Mutating a nanobody against a RelE/ParE family toxin

The target was a type II toxin-antitoxin system RelE/ParE family toxin from Streptomycetaceae. All structures and binding outcomes described here were predicted by computer, and none was measured in an experiment.

Target sequence: MSDSWTWEYDPGRENVVGGLPPHVVAAVEHAASQLTELGRDAHEVGTGGRLRVVPVDAGAMVWFLPVETQRLIVIVRVVWAG

Starting nanobody sequence: QVQLQESGGGLVQPGGSLRLSCAASGDTLSIYDVGWYRQAPGHQRELVAVKDRDGLEFYTESVKGRFTISRDNARKMVYLQMNSLKPEDTAVYYCNAFRVTPGSRYVERDDYWGQGTQVTVSS

Predicted complex (target, then binder):
């Protein structure tokens, strides 16, 4: 039985990262996995209020929402500069 | 809910400037992250600039140093100052207001778009 945090895209993977190069998607998903390792401390990462914004490798910015009651990191928007 | 209406587009020569405006009505603008996107014919809509509610700004590489996003929450306005315009900037420009909050099941997503304003850069 796991009490660990998980992550997912909202509304879905295609909606959030569709059309981005594979290396950008890999950087986003790596960052998402790292955020789950922080658990509730993910709310202190990056900037903003409850909706957090963090730069990730490959020149992307990621918006995410930690949902503590669900132990869930939700990736809601990705913007790539390249 | 918020309704967005862009204005200020038009025809301009290369090297010229334009200022786009986006008027918001409905909800208080200060609770949203705001942005500008553009779409040229035959292309996907792409990011131009985002300004979150705390003032963090992000620009696509091709417009850095030339474009500036700003917002006036009291007047419910979002702006895009576009300088040193190039033919490659020709597109329909869209204003965006975005917000995500925890909901009863998961998250609630508010994502509002204007109808767009045409910018054409040609000699």
């Amino acid at each position: 039985m796991s009490d660990s945090w998980t992550w997912e895209y909202d509304p879905g993977r295609e909606n959030v990262v569709g059309g981005l190069p594979p290396h950008v998607v890999a950087a986003v998903e790596h960052a998402a996995s790292q955020l789950t390792e922080l658990g509730r401390d993910a709310h202190e990462v990056g900037t903003g209020g409850r909706l957090r914004v963090v730069p990730v490798d490959a020149g992307a910015m990621v918006w995410f929402l930690p949902v503590e009651t669900q132990r869930l990191i939700v990736i809601v928007r990705v913007v790539w500069a390249g | 809910q918020v309704q967005l209406q862009e204005s200020g587009g038009g025809l301009v020569q290369p090297g010229g400037s334009l200022r786009l405006s986006c008027a918001a009505s409905g909800d208080t603008l200060s609770i949203y992250d705001v942005g500008w996107y553009r779409q040229a014919p035959g292309h996907q809509r792409e990011l131009v600039a985002v300004k979150d509610r705390d003032g963090l700004e992000f620009y696509t590489e091709s417009v850095k140093g030339r474009f500036t996003i700003s917002r006036d929450n009291a007047r419910k306005m979002v702006y895009l100052q576009m300088n040193s315009l190039k033919p490659e900037d020709t597109a329909v420009y869209y204003c965006n207001a975005f917000r995500v909050t925890p909901g009863s099941r998961y998250v609630e997503r508010d994502d509002y778009w204007g109808q767009g304003t045409q910018v054409t850069v040609s000699s």

Residues are numbered sequentially along each chain, not by an antibody scheme. The starting nanobody lay across the target's strands. Its CDR2 residues Val50 and Phe58 covered target Met61, Trp63, Val79 and Ala81, while Asp33 in CDR1 hydrogen-bonded to that tryptophan. CDR3 spread over target Leu51, Leu65, Leu72 and Val76. Target Arg77 formed a salt bridge with binder Asp111 and hydrogen bonds with binder Tyr37 and Asn96.

Each mutant was made from, and compared with, the best nanobody so far, called the baseline.

1. Leu56Phe enlarged a CDR2 residue that only grazed target Thr47 and Met61. Predicted binding was essentially unchanged, and the baseline stayed. The ring found no lasting partner, which may explain why the extra hydrophobic surface brought no benefit.

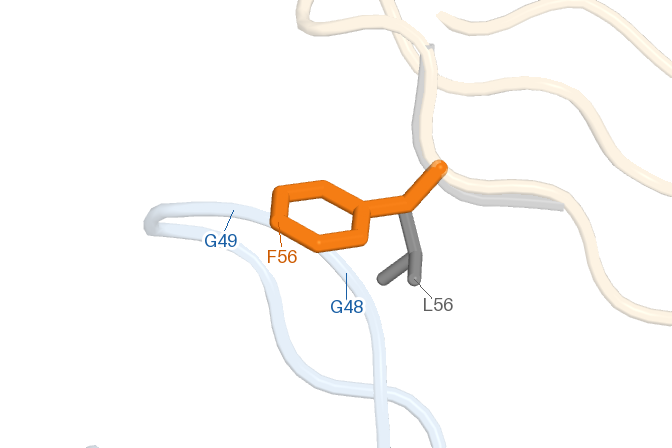
Leu56Phe near target Gly48 and Gly49, with the old binder laid onto the new pose; in close-ups the old side chain is gray, the new one orange and target residues blue. These views use one predicted model apiece and draw its polar contacts as dashes; the text goes by what most predictions agree on, which may be fewer bonds.

2. Phe98Tyr and Arg109Phe altered CDR3. Phe98 had rested against target Val76 and Arg77, while Arg109 had touched target Pro11 and hydrogen-bonded to the backbone of Asp10 and Val76. The mutant was predicted to bind worse and was dropped. It could not be placed reliably, so the cause was uncertain, although phenylalanine cannot make arginine's hydrogen bonds.

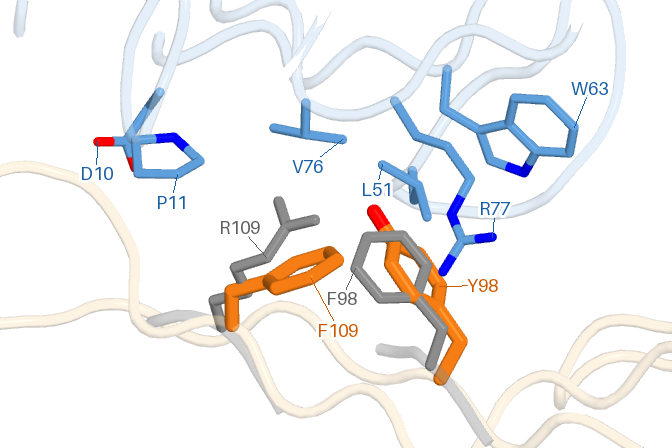
Phe98Tyr and Arg109Phe with target Asp10, Pro11, Val76 and Arg77.

3. Phe58Leu removed a CDR2 ring that lay against target Met61, Val79 and Ala81. The modelled interface improved, and this mutant became the baseline. Leu58 contacted target Gly59, Ala60, Met61 and Ala81, and binder Asp33, Leu47 and Val50 gained packing against target Trp63, Ala81 and Met61, respectively. A nonaromatic side chain probably let this whole face settle more closely.

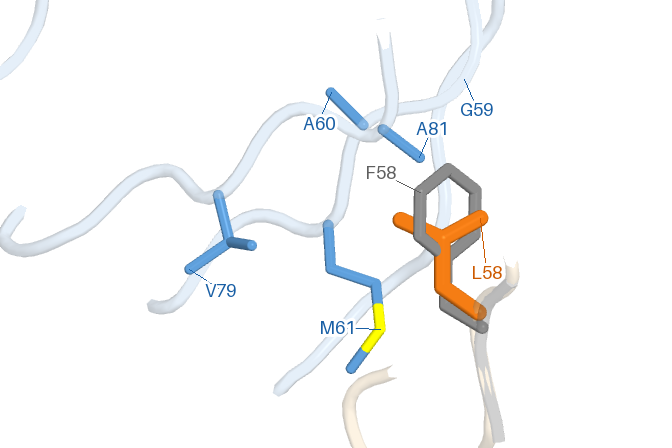
Phe58Leu with target Gly59, Ala60, Met61, Val79 and Ala81, the old binder laid onto the new pose.

4. Asp33Trp, Leu56Tyr and Arg109Trp introduced large aromatics. Asp33 had hydrogen-bonded to target Trp63, and Leu56 had touched target Val53, Pro55 and Met61. Arg109 had made its backbone hydrogen bonds and a salt bridge to target Asp10. Together the mutations were predicted to destabilize the complex and were discarded. No dependable pose emerged, leaving crowding and lost polar bonds as possibilities only.

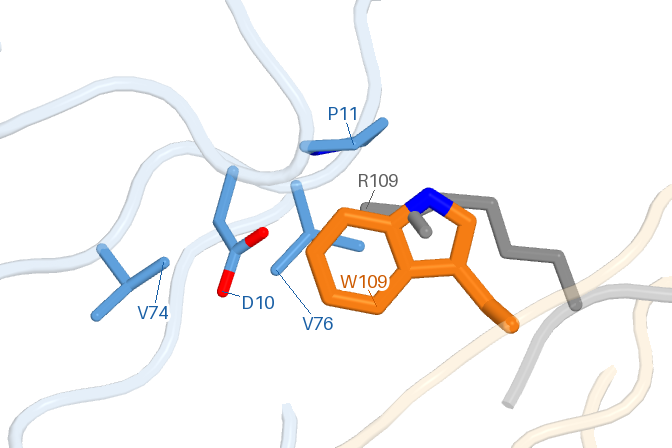
Arg109Trp with target Asp10, Pro11, Val74 and Val76.

5. Asp54Lys and Leu56Phe changed CDR2. Asp54 had touched target Thr47 and hydrogen-bonded to the backbone of Gly48, while Leu56 had met target Val53, Pro55 and Met61. The modelled interface deteriorated, so neither was kept. Lys54 reached target Gly48 without the hydrogen bond, and Phe56 shifted to target Thr47 and Pro55. Lysine's side chain cannot accept a hydrogen bond from a backbone amide, which may have contributed.

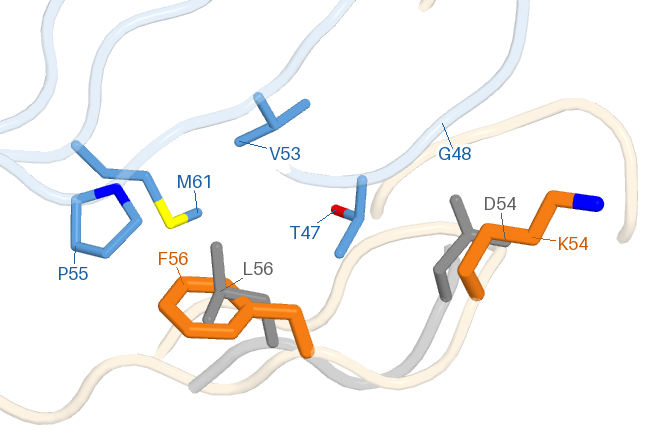
Asp54Lys and Leu56Phe with target Thr47, Gly48, Val53, Pro55 and Met61.

6. Tyr59Ser trimmed a CDR2 residue in marginal contact with target Ala81. Predicted binding hardly moved, and tyrosine was retained. Serine made the same faint contact, suggesting that the ring contributed little to the interface.

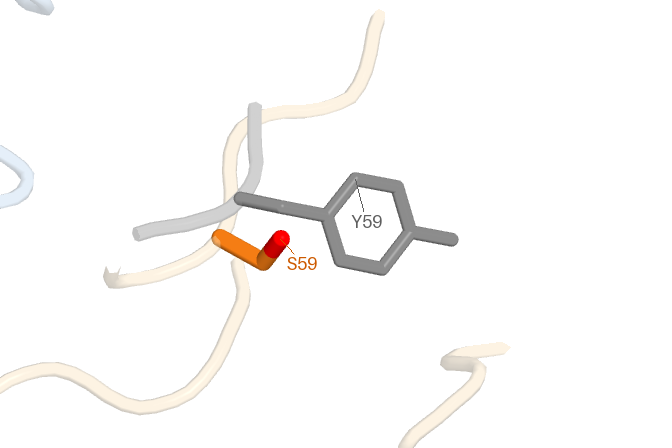
Tyr59Ser, with no target residue close enough to draw.

7. Leu56Ile moved the branch point of a side chain touching target Val53, Pro55 and Met61. The mutant was predicted to bind about equally well and was not adopted. Ile56 met target Thr47 and Met61, apparently trading one set of nonpolar contacts for a comparable one.

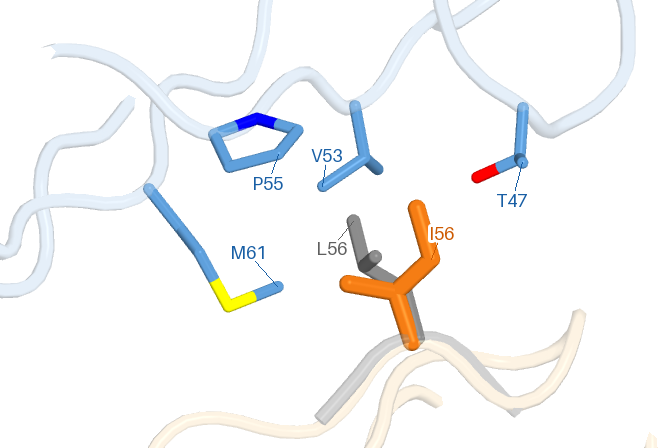
Leu56Ile with target Thr47, Val53, Pro55 and Met61.

8. Thr101Ser took a methyl group from a CDR3 residue with no consistent target contact. The modelled interface was much the same, and the baseline stood. Serine also stayed clear of the target, so there was probably little to gain or lose.

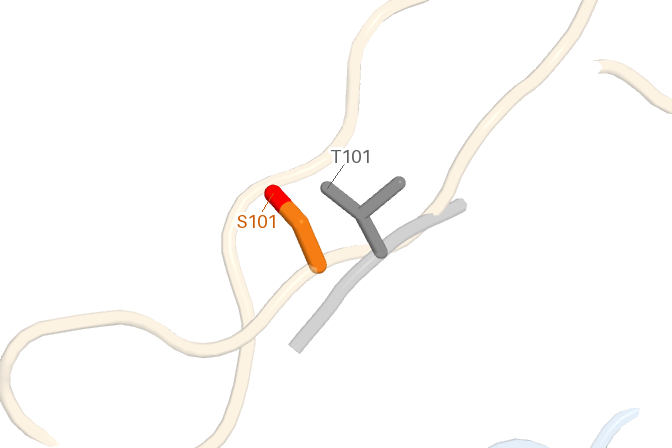
Thr101Ser, with no target residue near enough to show.

9. Leu58Phe restored the original ring where leucine had touched target Gly59, Ala60, Met61 and Ala81, and Arg109Tyr replaced the arginine bonded to target Asp10 and Val76. This mutant was predicted to bind far worse and was rejected. Its placement was too uncertain to interpret. Undoing the gain of mutant 3 plausibly contributed, but the tyrosine's share could not be separated.

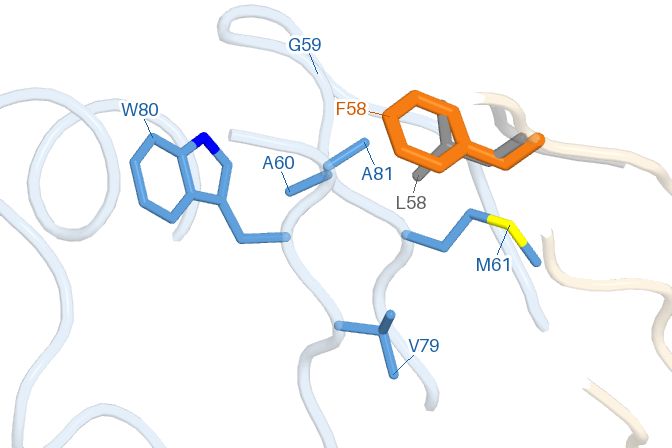
Leu58Phe with target Gly59 to Met61 and Val79 to Ala81, the mutant laid onto the earlier design's pose.

10. Asp33Tyr, Arg109Lys and Asp111Pro changed three charged residues. Asp33 had bonded to target Trp63, Arg109 to target Asp10 and Val76, and Asp111 to target Arg77. The set was predicted to destabilize the complex greatly and was abandoned. There was no trustworthy pose to explain why, though proline cannot form a salt bridge and might also have distorted CDR3.

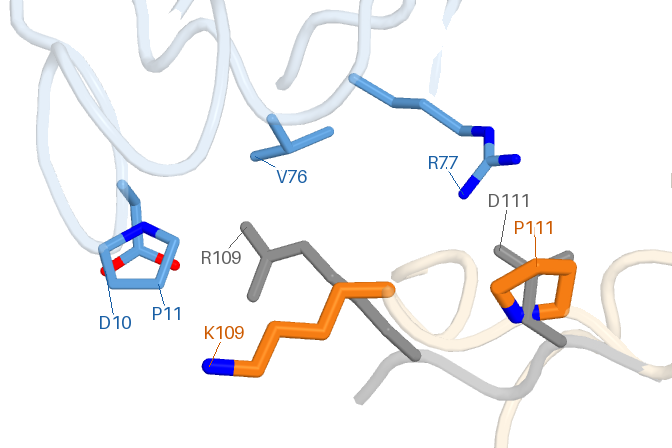
Arg109Lys and Asp111Pro with target Asp10, Pro11, Val76 and Arg77, the mutant laid onto the earlier design's pose.

11. Asp52His replaced a CDR2 residue hydrogen-bonded to target Thr47, and Ser104Asn changed a CDR3 residue without a regular partner. The mutant was predicted to bind better, and both mutations entered the baseline. His52 leaned against target Val53, while Asn104 remained free. A largely neutral ring may suit that nonpolar neighbor better than a carboxylate, although neither mutation was tried alone.

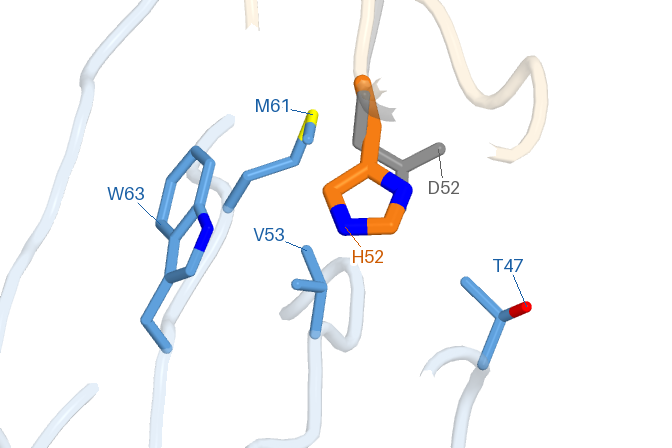
Asp52His with target Thr47, Val53, Met61 and Trp63.

12. Pro102Tyr replaced a CDR3 proline that sat against target Arg50. The modelled interface deteriorated, and proline stayed. Tyrosine kept that contact and added target Leu65, but binder Tyr106 lost its hydrogen bond to target Glu8 and its contact with Asp10, and binder Thr60 lost packing against target Ala81. The proline may have held the loop in a shape that served its neighbors.

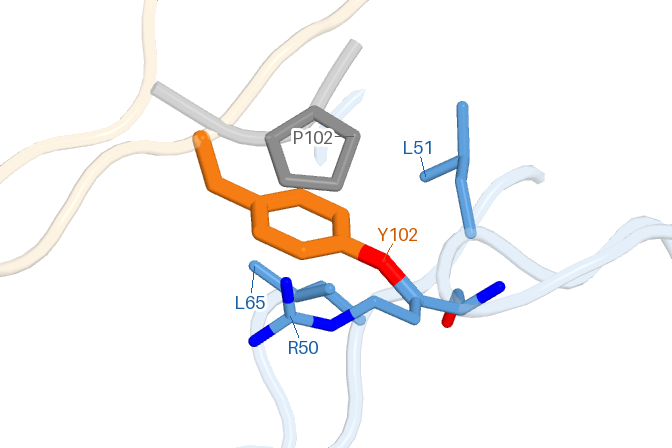
Pro102Tyr with target Arg50, Leu51 and Leu65.

13. Leu56Phe and Arg105Phe placed rings where Leu56 had contacted target Pro55 and Met61 and Arg105 had brushed target Glu8. The pair was predicted to destabilize the complex and was set aside. Phe56 retained only target Met61, and Phe105 scarcely reached target Gln70. Since Leu56Phe alone had been neutral on an earlier baseline, losing the positive charge near target Glu8 was a plausible cause.

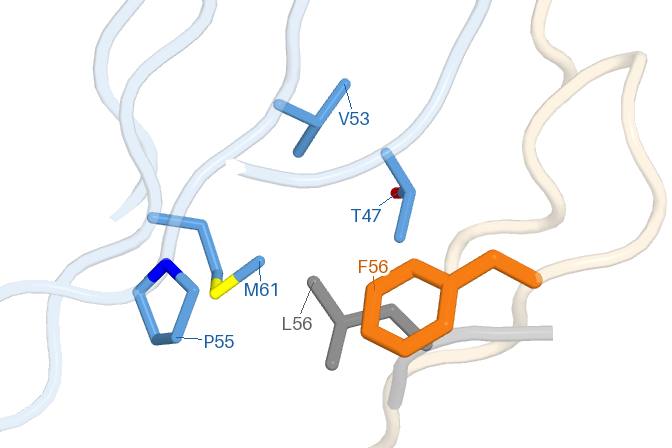
Leu56Phe with target Thr47, Val53, Pro55 and Met61.

14. Leu58Met, Val100Glu and Arg109Leu spanned CDR2 and CDR3. Leu58 had covered target Gly59 to Met61, Val79 and Ala81, and Val100 had touched target Leu51, Val76 and Arg77. Arg109 had kept its polar bonds to target Asp10 and Val76. The mutant was predicted to bind far better and became the baseline. Met58 gave up target Gly59 but reached Trp80, Glu100 touched only target Leu51, and Leu109 lay against target Val76 and Arg77. Flexible methionine may have followed the surface more closely, while leucine offered packing without the cost of stripping water from a charge. No single mutation could be credited.

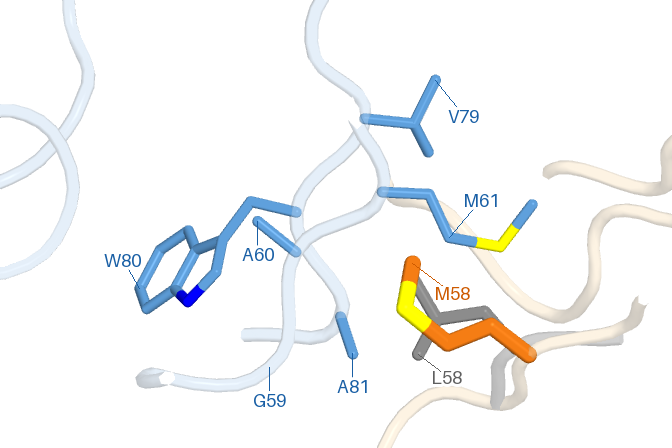
Leu58Met with target Gly59 to Met61 and Val79 to Ala81.

15. Leu56Ile, Arg105Ile and Leu109Arg came together. Leu56 had touched target Thr47, Val53, Pro55 and Met61, Arg105 had formed a salt bridge with target Glu8, and Leu109 had covered target Val76 and Arg77. The modelled interface deteriorated sharply, and the baseline held. Arg109 recovered its polar bonds, but Ile56 kept only target Thr47 and Pro55, Ile105 lost the salt bridge, and binder Tyr106 left target Asp10 and Val67. The restored bonds apparently could not offset these losses.

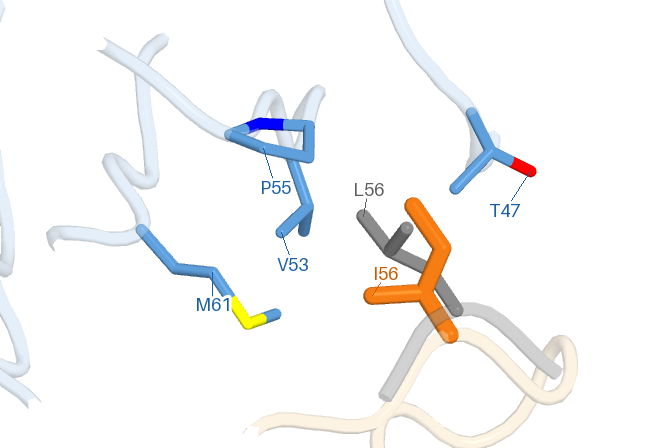
Leu56Ile beside target Thr47, Val53, Pro55 and Met61.

16. Met58Leu and Leu109Arg reverted two residues, the first reaching target Trp80 and its neighbors, the second touching target Val76 and Arg77. The mutant was predicted to bind worse and was not kept. Leu58 lost target Trp80, and binder Val50, Leu56 and Val107 each lost packing, although Arg109 regained its bonds and binder Glu100 formed a salt bridge with target Arg77. Because Glu100 remained, the gain in mutant 14 probably depended on Met58, Leu109 or both.

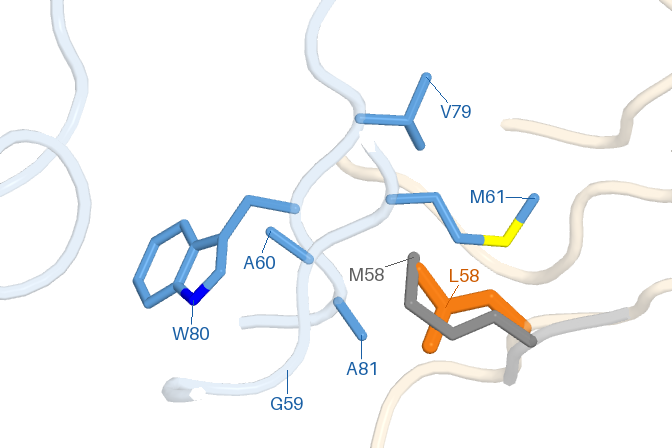
Met58Leu with target Gly59 to Met61 and Val79 to Ala81.

17. Met58Ile and Phe98Met exchanged hydrophobic shapes. Met58 had spanned target Ala60, Met61 and Val79 to Ala81, and Phe98 had contacted target Trp63 and Arg77. The changes were predicted to destabilize the complex and were dropped. Ile58 missed target Val79 and Trp80, and Met98 missed target Arg77. Shorter reach and the loss of a flat ring may have outweighed gains elsewhere, including a backbone hydrogen bond between binder Glu61 and target Ala81.

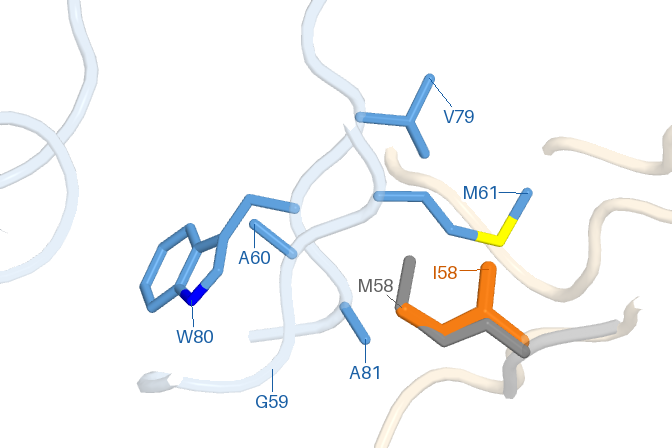
Met58Ile with target Gly59 to Met61 and Val79 to Ala81.

18. Asp54Ile and Phe98Gly replaced an aspartate hydrogen-bonded to target Thr47 and Gly48 and a ring resting on target Trp63 and Arg77. Binding was predicted to be far worse, and the mutant was discarded. Its position on the target remained unresolved, but the changes could have removed anchors from both CDR2 and CDR3.

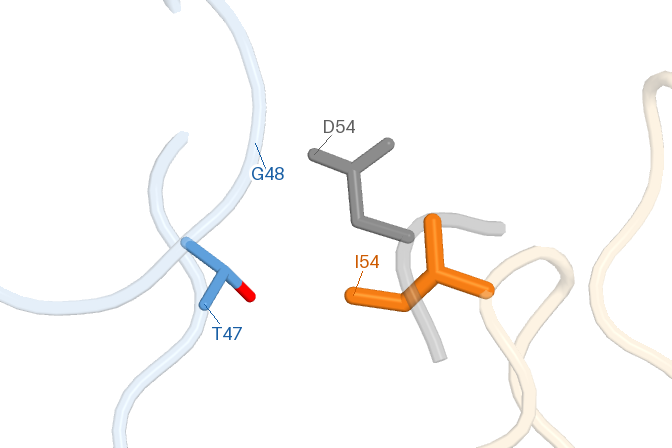
Asp54Ile with target Thr47 and Gly48.

19. His52Asp and Met58Phe restored two starting residues. His52 had touched target Thr47 and Val53, and Met58 had lain across target Ala60, Met61 and Val79 to Ala81. The modelled interface deteriorated greatly, so the baseline remained. Asp52 hydrogen-bonded to target Thr47 while binder Asp54 lost its own bond there, and Phe58 contacted target Gly59 instead of Trp80. Competition between the aspartates and a less adaptable ring could both have contributed.

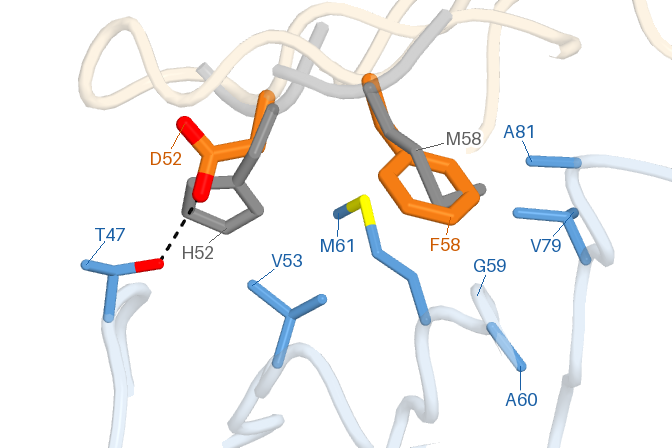
His52Asp and Met58Phe with target Thr47, Val53, Met61, Val79 and Ala81.

The best design overall was mutant 14, predicted to bind far better than the start, with a confidently modelled interface. It carried Asp52His, Phe58Met, Val100Glu, Ser104Asn and Arg109Leu.

Final nanobody sequence: QVQLQESGGGLVQPGGSLRLSCAASGDTLSIYDVGWYRQAPGHQRELVAVKHRDGLEMYTESVKGRFTISRDNARKMVYLQMNSLKPEDTAVYYCNAFRETPGNRYVELDDYWGQGTQVTVSS

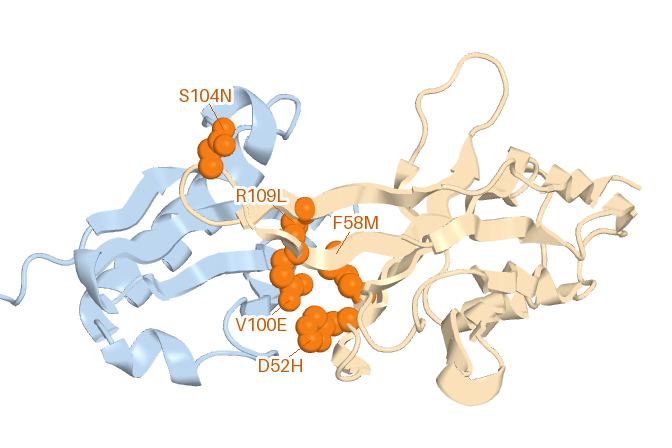
The final complex, with the target pale blue, the binder pale orange and side chains that differ from the start as orange spheres.

The predictions favored a binder that covered the target's strands with well-fitting nonpolar side chains. At binder position 58, leucine outperformed phenylalanine, and the best design had methionine stretching from target Met61 to Trp80. It also placed His52 and Leu56 against target Val53, Phe98 against target Trp63 and Arg77, and Leu109 against target Val76 and Arg77. Binder Tyr106 and Val107 covered the hydrophobic patch around target Leu65, Val67 and Leu72.

Around this packing, the favored design kept polar anchors: Asp33 to target Trp63, Asp54 to target Thr47 and Gly48, Arg105 to target Glu8, and Asp111 to target Arg77. Support for these, as for most of the packing residues, came from contacts and combined mutations, so their individual contributions remained uncertain.

The predictions disfavored tyrosine in place of binder Pro102, along with combinations that removed those anchors, replaced Phe98 or put aromatics at binder positions 33, 58 or 109. Single changes at binder positions 56, 59 and 101 made little difference. Extra hydrogen bonds and salt bridges were not favored when packing was lost alongside them.